# Minibinder substitutions against Anopheles nucleoside diphosphate kinase

The target is nucleoside diphosphate kinase from Anopheles, a member of an enzyme family that transfers phosphate between nucleotides. Its site is a largely helical surface with short connecting loops, and the binder is a 76-residue miniprotein.

Target sequence: MITLAIVKPHCLKNPIAYQTIQQMLIESGLKVVARKRINLSRDEAEKFYEEHRNKFFFRRLVSLMTSGPSEVVLLSGNDAIQQWRNLMGPTKVLKSVYSHPACIRSCFGLTDTRNATHGSDSEQSVMIERQFFFGDATQ

Starting binder: MSEEFKKELEELKKELDELIEKGASKEELIKFFLKYKKFLKRVYDSPPDEFKDKEFRQKAFNVITKFRKEIKKLSQ

All structures here are computed, so every effect on binding is a prediction rather than a measurement.

Initially, binder helix 2 lies along target V97, Y98, P101, S106 and C107 and reaches K13. The following loop meets target P15 and I16, while helix 3 extends from there across target Q19, T20 and M24 to A102. Each variant is compared with the parent, the best design up to that point.

## F51L + F67Y

Binder F51, in the loop, rests against target P15 and I16, while F67 in helix 3 only grazes target P101. Under F51L + F67Y, predicted affinity moves upward, and this variant becomes the parent.

L51 keeps only the P15 contact, and Y67 hydrogen-bonds to the P101 backbone. The added hydroxyl plausibly anchors the ring, though neither substitution is tested alone.

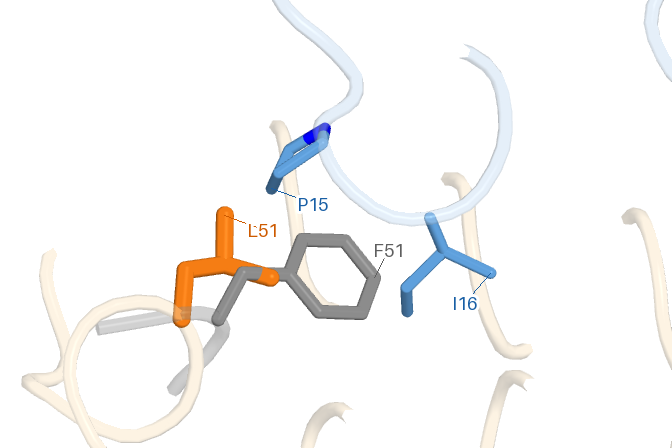
F51L beside target P15 and I16, with the old side chain gray, the new one orange and target residues blue. Each close-up shows one of several predicted models, with close polar atoms joined by dashes; a bond that most other predictions lack is treated as absent in the text.

## Y44K + Y67V

Binder Y44 in helix 2 now just brushes target N14, and Y67 bonds to the target P101 backbone. The predicted verdict is strongly destabilizing for binding, so the parent stays.

No reliable pose emerges. Valine cannot make the tyrosine's hydrogen bond, and lysine might be repelled by target K13, but both explanations are conjecture.

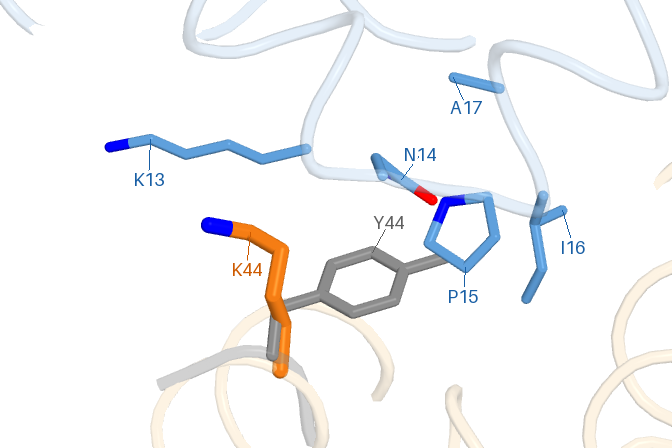
Y44K with target K13, N14, P15 and I16.

## Y44M + S46T

Binder Y44 skims target N14, and loop residue S46 has no persistent contact. From what the model says, the pair likely has little effect on binding, and it is not kept.

The pose shifts, bringing M44 against target L110 while T46 stays free. Helix 2 gains contacts with target V97 and Y98, but binder L51, R57 and A60 lose theirs with target P15 and I16. These changes may cancel.

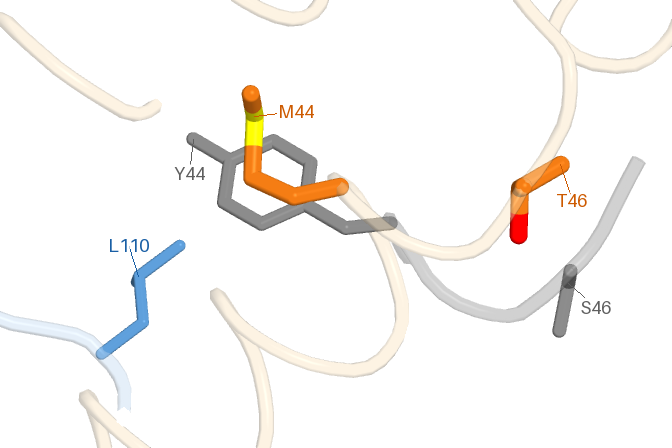
Y44M + S46T with target L110, the old binder overlaid on the new pose.

## L51F + I71M

Binder L51 touches target P15, and I71 in helix 3 sits against target P101 and A102. With these substitutions, modeled affinity moves downward, and the parent stands.

F51 regains target I16, but M71 loses A102 and the binder's Y67 hydrogen bond disappears. Branched isoleucine may support this end of the interface better than flexible methionine.

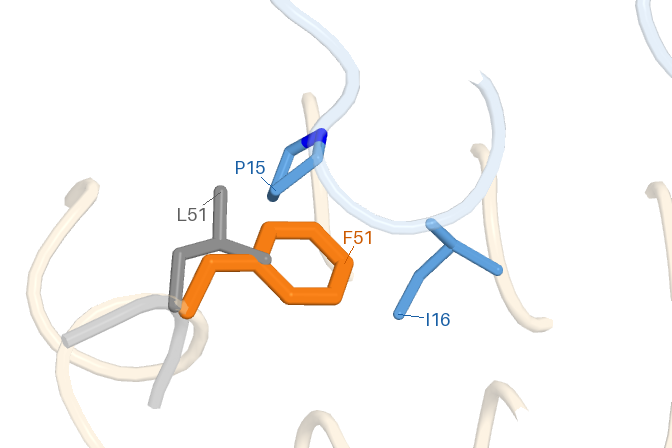
L51F beside target P15 and I16.

## L51F + F61L

Binder L51 meets target P15, while F61 in helix 3 spans target Q19, T20 and Q23. This change is computed to be destabilizing for binding and is set aside.

F51 makes no lasting contact and L61 loses Q23, although binder I64 picks up target I16. Leucine may cover this helix face less well than a ring. However, both weakened variants with L51F leave phenylalanine itself under suspicion.

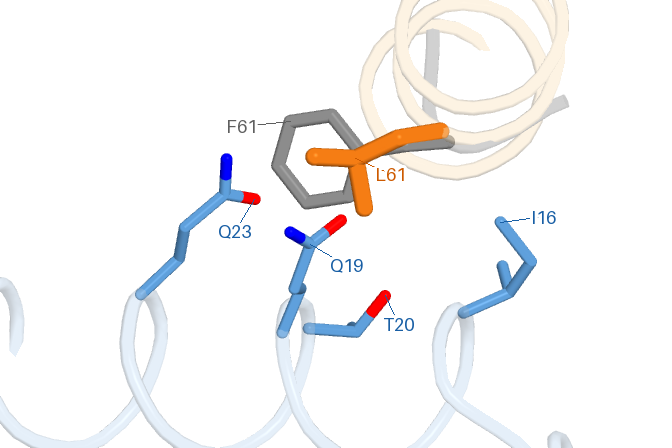
F61L with target I16, Q19, T20 and Q23.

## K26R + L51V + Q58R

Binder K26 in helix 2 contacts target P101, L51 contacts target P15, and Q58 in helix 3 grazes target Q19. The model says this combination likely diminishes binding sharply, so it is dropped.

The binder repositions, with R26 now against target I16, V51 and R58 disengaged, and binder F61 off target Q23. The altered placement probably fits less well, but its trigger is unclear.

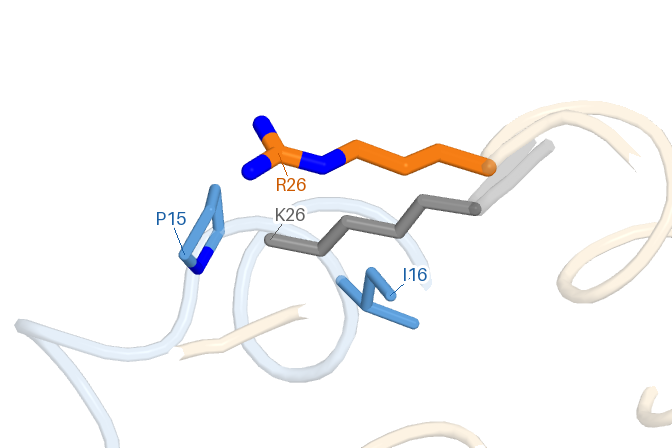
K26R near target P15 and I16, the old binder overlaid on the new pose.

## Y44M + R57Q

Binder Y44 lightly touches target N14, and R57 in helix 3 leans on target P15. Under Y44M + R57Q, predicted affinity rises, making this the new parent.

M44 lies against target K13 and N14, while Q57 retains P15. Methionine may mold to this edge, and removing arginine may ease repulsion near target K13 and K8. Since Y44M was neutral alongside S46T, it cannot take sole credit.

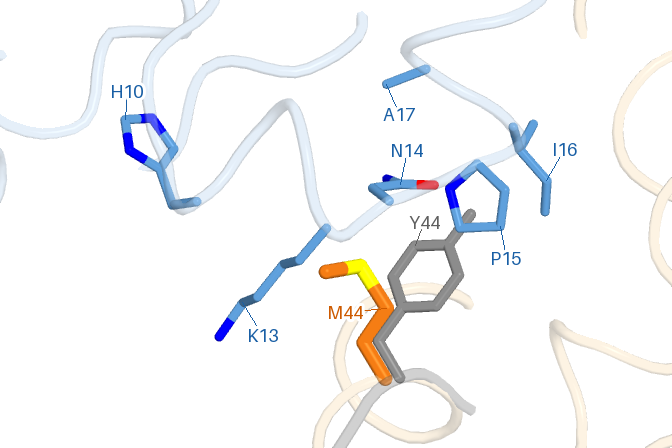
Y44M with target H10, K13, N14 and P15.

## L51M + A60S

Binder L51 contacts target P15, and A60 in helix 3 contacts target I16. The computed verdict is neutral for binding, leaving the parent in place.

M51 reaches both residues and S60 keeps I16, but a hydrogen bond between binder Q58 and target Q19 is lost. Serine seems small enough to fit, and the extra loop contact brings no net gain.

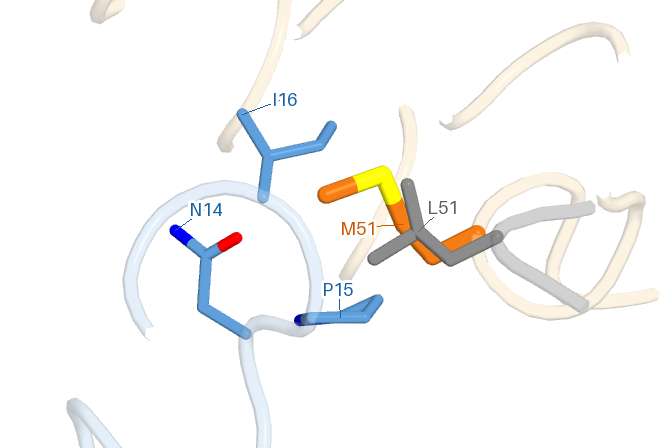
L51M with target N14, P15 and I16.

## F33V + Y67D

Binder F33 in helix 2 rests on target C107, and Y67 bonds to the target P101 backbone. According to the model, the pair likely weakens binding severely, and it is discarded.

The binder cannot be placed with confidence. Removing both rings may hollow out the interface, and aspartate cannot ordinarily donate a hydrogen bond to proline's carbonyl.

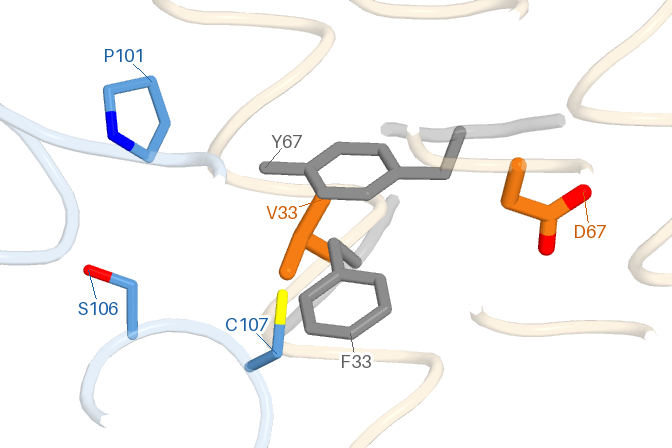
F33V + Y67D with target P101, S106 and C107, the variant overlaid on the earlier pose.

## K37E + Q57K + R68K

Binder K37 in helix 2 bonds to the backbones of target S106 and G109 and touches C107. Q57 meets target P15, while R68 in helix 3 contacts target M24 and C107 and bonds to the A102 backbone. Under these substitutions, predicted affinity falls steeply, so the parent remains.

There is no dependable pose to inspect. Glutamate is a poor partner for backbone carbonyls, and lysine lacks arginine's broad hydrogen-bonding head, so two anchors may fail together.

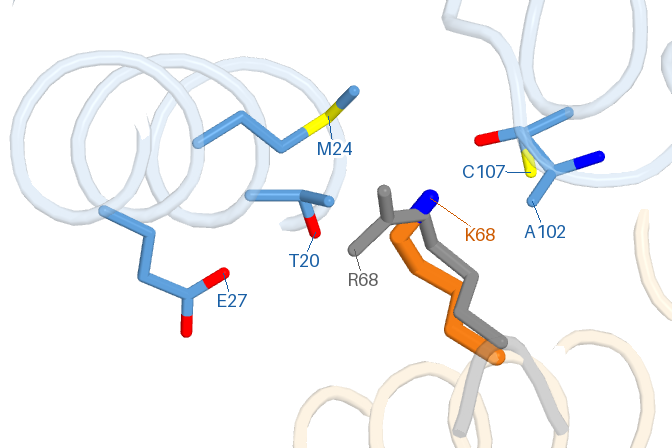
R68K with target T20, M24, E27, A102 and C107.

## F33L + F61Y + I64V

Binder F33 touches target C107, F61 spans target Q19, T20 and Q23, and I64 in helix 3 meets target I16 and F108. The set is predicted to be stabilizing for binding and is carried forward as the parent.

L33 contacts target S106 and C107, V64 contacts target C107 and F108, and binder Y67 now also nestles against target P101. Y61 gives up Q23, and the binder's Q58 hydrogen bond goes. Smaller side chains may seat better around C107, though their contributions are not separated.

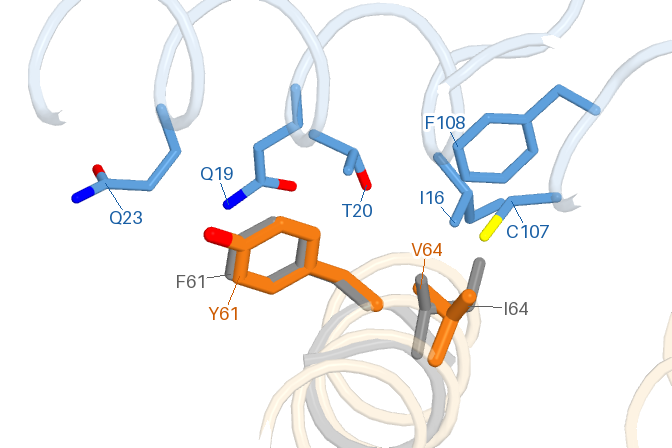
F61Y + I64V with target I16, Q19, T20, Q23, C107 and F108.

## L34F + Q58M

Binder L34 in helix 2 touches target V97, and Q58 only brushes target Q19. From the model, the pair likely leaves binding about unchanged, and it is not adopted.

F34 adds target L94, while M58 makes no consistent contact. This edge appears to accommodate a larger side chain without rewarding it.

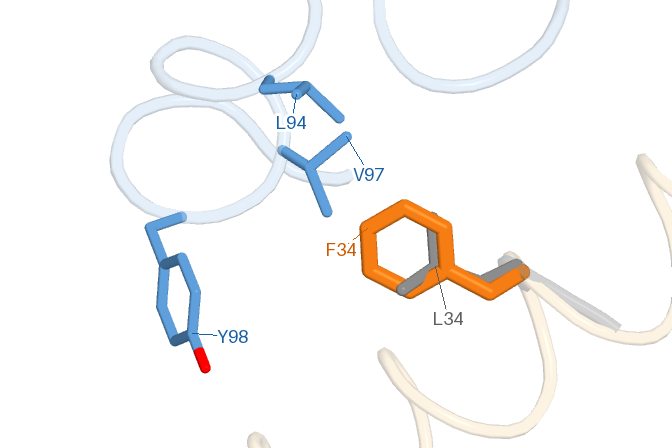
L34F with target L94, V97 and Y98.

## L51M + Q58R

Binder L51 sits against target P15, with Q58 at the fringe of target Q19. Under this pair, predicted affinity hardly moves, and the parent holds.

M51 adds target I16, R58 stays unengaged, and binder Q57 gains I16 and a hydrogen bond to Q19. Arginine seems tolerated at 58, suggesting it was not the main problem in K26R + L51V + Q58R.

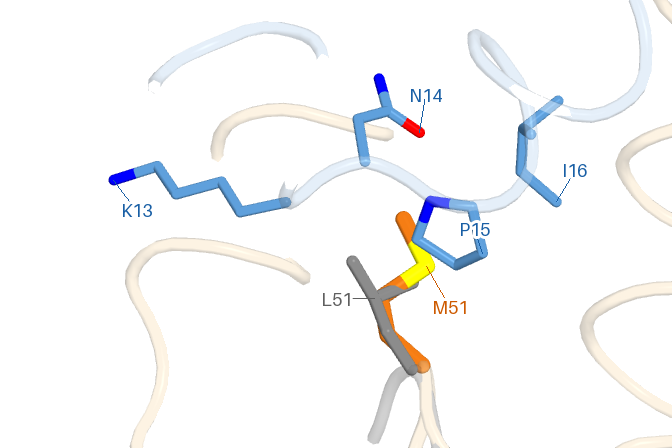
L51M with target K13, N14, P15 and I16.

## I30M + Y61H

Binder I30 in helix 2 lies against target Y98 and P101, and Y61 covers target Q19 and T20. The modeled verdict is destabilizing for binding, so neither substitution is kept.

M30 adds target V97, H61 hydrogen-bonds to target T20 and Q23, and binder Q58 bonds to target Q19. These added contacts do not explain the decline. Stripping water from the polar groups may cost more than the bonds return.

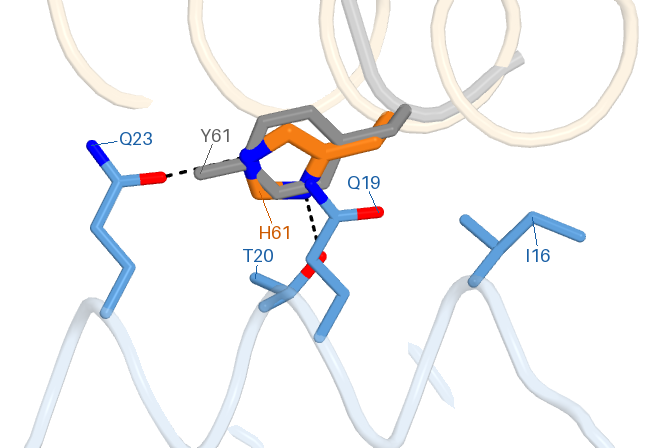
Y61H with target I16, Q19, T20 and Q23.

## K26G + K37L

Binder K26 touches target P101, while K37 contacts target S106 and C107 and bonds to the S106 and G109 backbones. The model indicates that the pair likely reduces binding greatly, and the parent is retained.

G26 loses contact, L37 keeps only C107, and binder Y67 loses its packing against P101, although I30 gains target V97. Leucine cannot replace lysine's hydrogen bonds, and glycine may also loosen the helix.

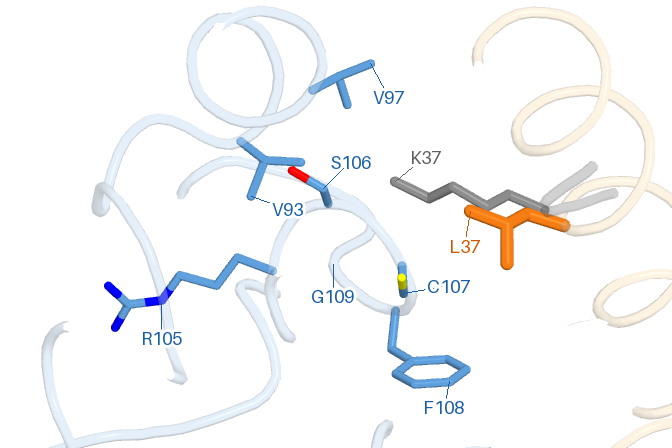
K37L with target V97, S106, C107 and G109.

## L51D + Y61F

Binder L51 touches target P15, and Y61 rests on target Q19 and T20. With L51D + Y61F, computed affinity stays about level, so the parent is unchanged.

D51 disengages and F61 regains target Q23. Binder M44 trades target K13 for P15, I30 gains target V97, and Q57 bonds to target Q19. Both the contact at 51 and the hydroxyl at 61 appear dispensable here.

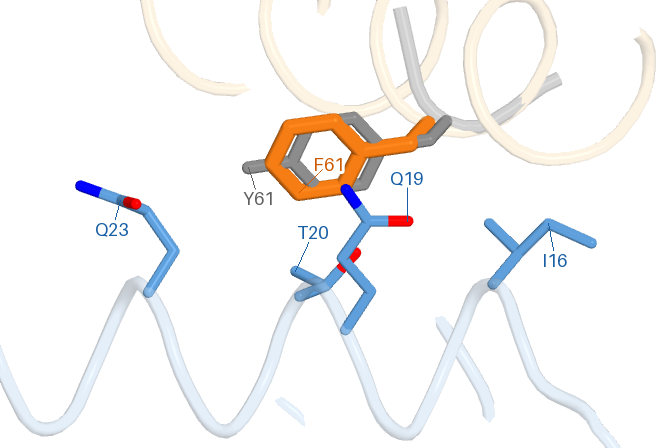
Y61F with target I16, Q19, T20 and Q23.

## I30W + R68L + I71W

Binder I30 contacts target Y98 and P101, and I71 contacts target P101 and A102. R68 touches target M24 and C107 and bonds to the A102 backbone. The change is predicted to be destabilizing for binding and is not kept.

W30 adds packing and a backbone hydrogen bond at target V97, binder L33 gains P101, and W71 keeps both contacts. L68 loses C107 and its hydrogen bond, while binder K26 and K72 leave P101 and A102 respectively. The bulky rings may crowd their neighbors, compounding the lost arginine bond.

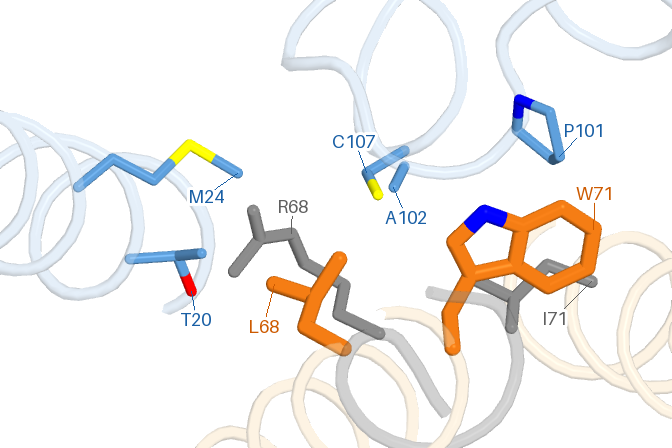
R68L + I71W with target T20, M24, P101, A102 and C107.

## What the predictions favor

The best design carries F33L + Y44M + F51L + R57Q + F61Y + I64V + F67Y. Its modeled interface is confident, and it is predicted to bind far better than the starting binder.

Final binder: MSEEFKKELEELKKELDELIEKGASKEELIKFLLKYKKFLKRVMDSPPDELKDKEFQQKAYNVVTKYRKEIKKLSQ

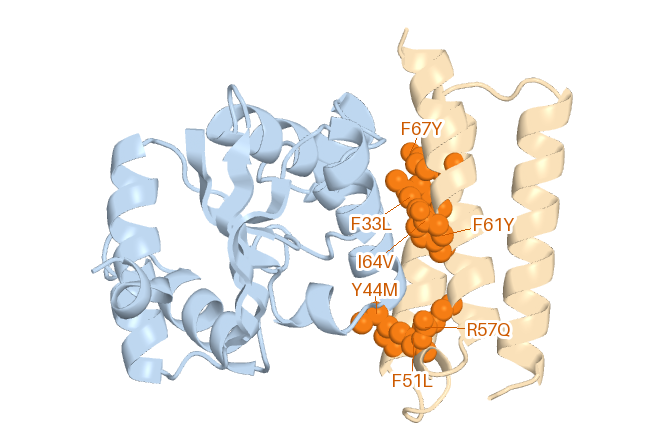
The final complex, with the target pale blue, the binder pale orange and side chains that differ from the start as orange spheres.

The predictions favor side chains that hydrogen-bond to the target's backbone: binder K37 to target S106 and G109, Y67 to P101, and R68 to A102. Every variant removing one fares worse, although always with other substitutions present.

Around these anchors, they favor moderately sized hydrophobic residues: binder L33 and V64 at target C107, and I30 and I71 at target P101, where binder K26 is also best left alone. Binder position 61 suits tyrosine or phenylalanine over target Q19 and T20, and M44 with Q57 suits the edge from target K13 to P15. Binder positions 34, 51 and 58 look more permissive, though phenylalanine and valine at 51 appear only in weaker designs.

The modeled results argue against acidic or aliphatic replacements for the anchors, tryptophans crowded around target P101, and treating extra contacts alone as evidence of tighter binding.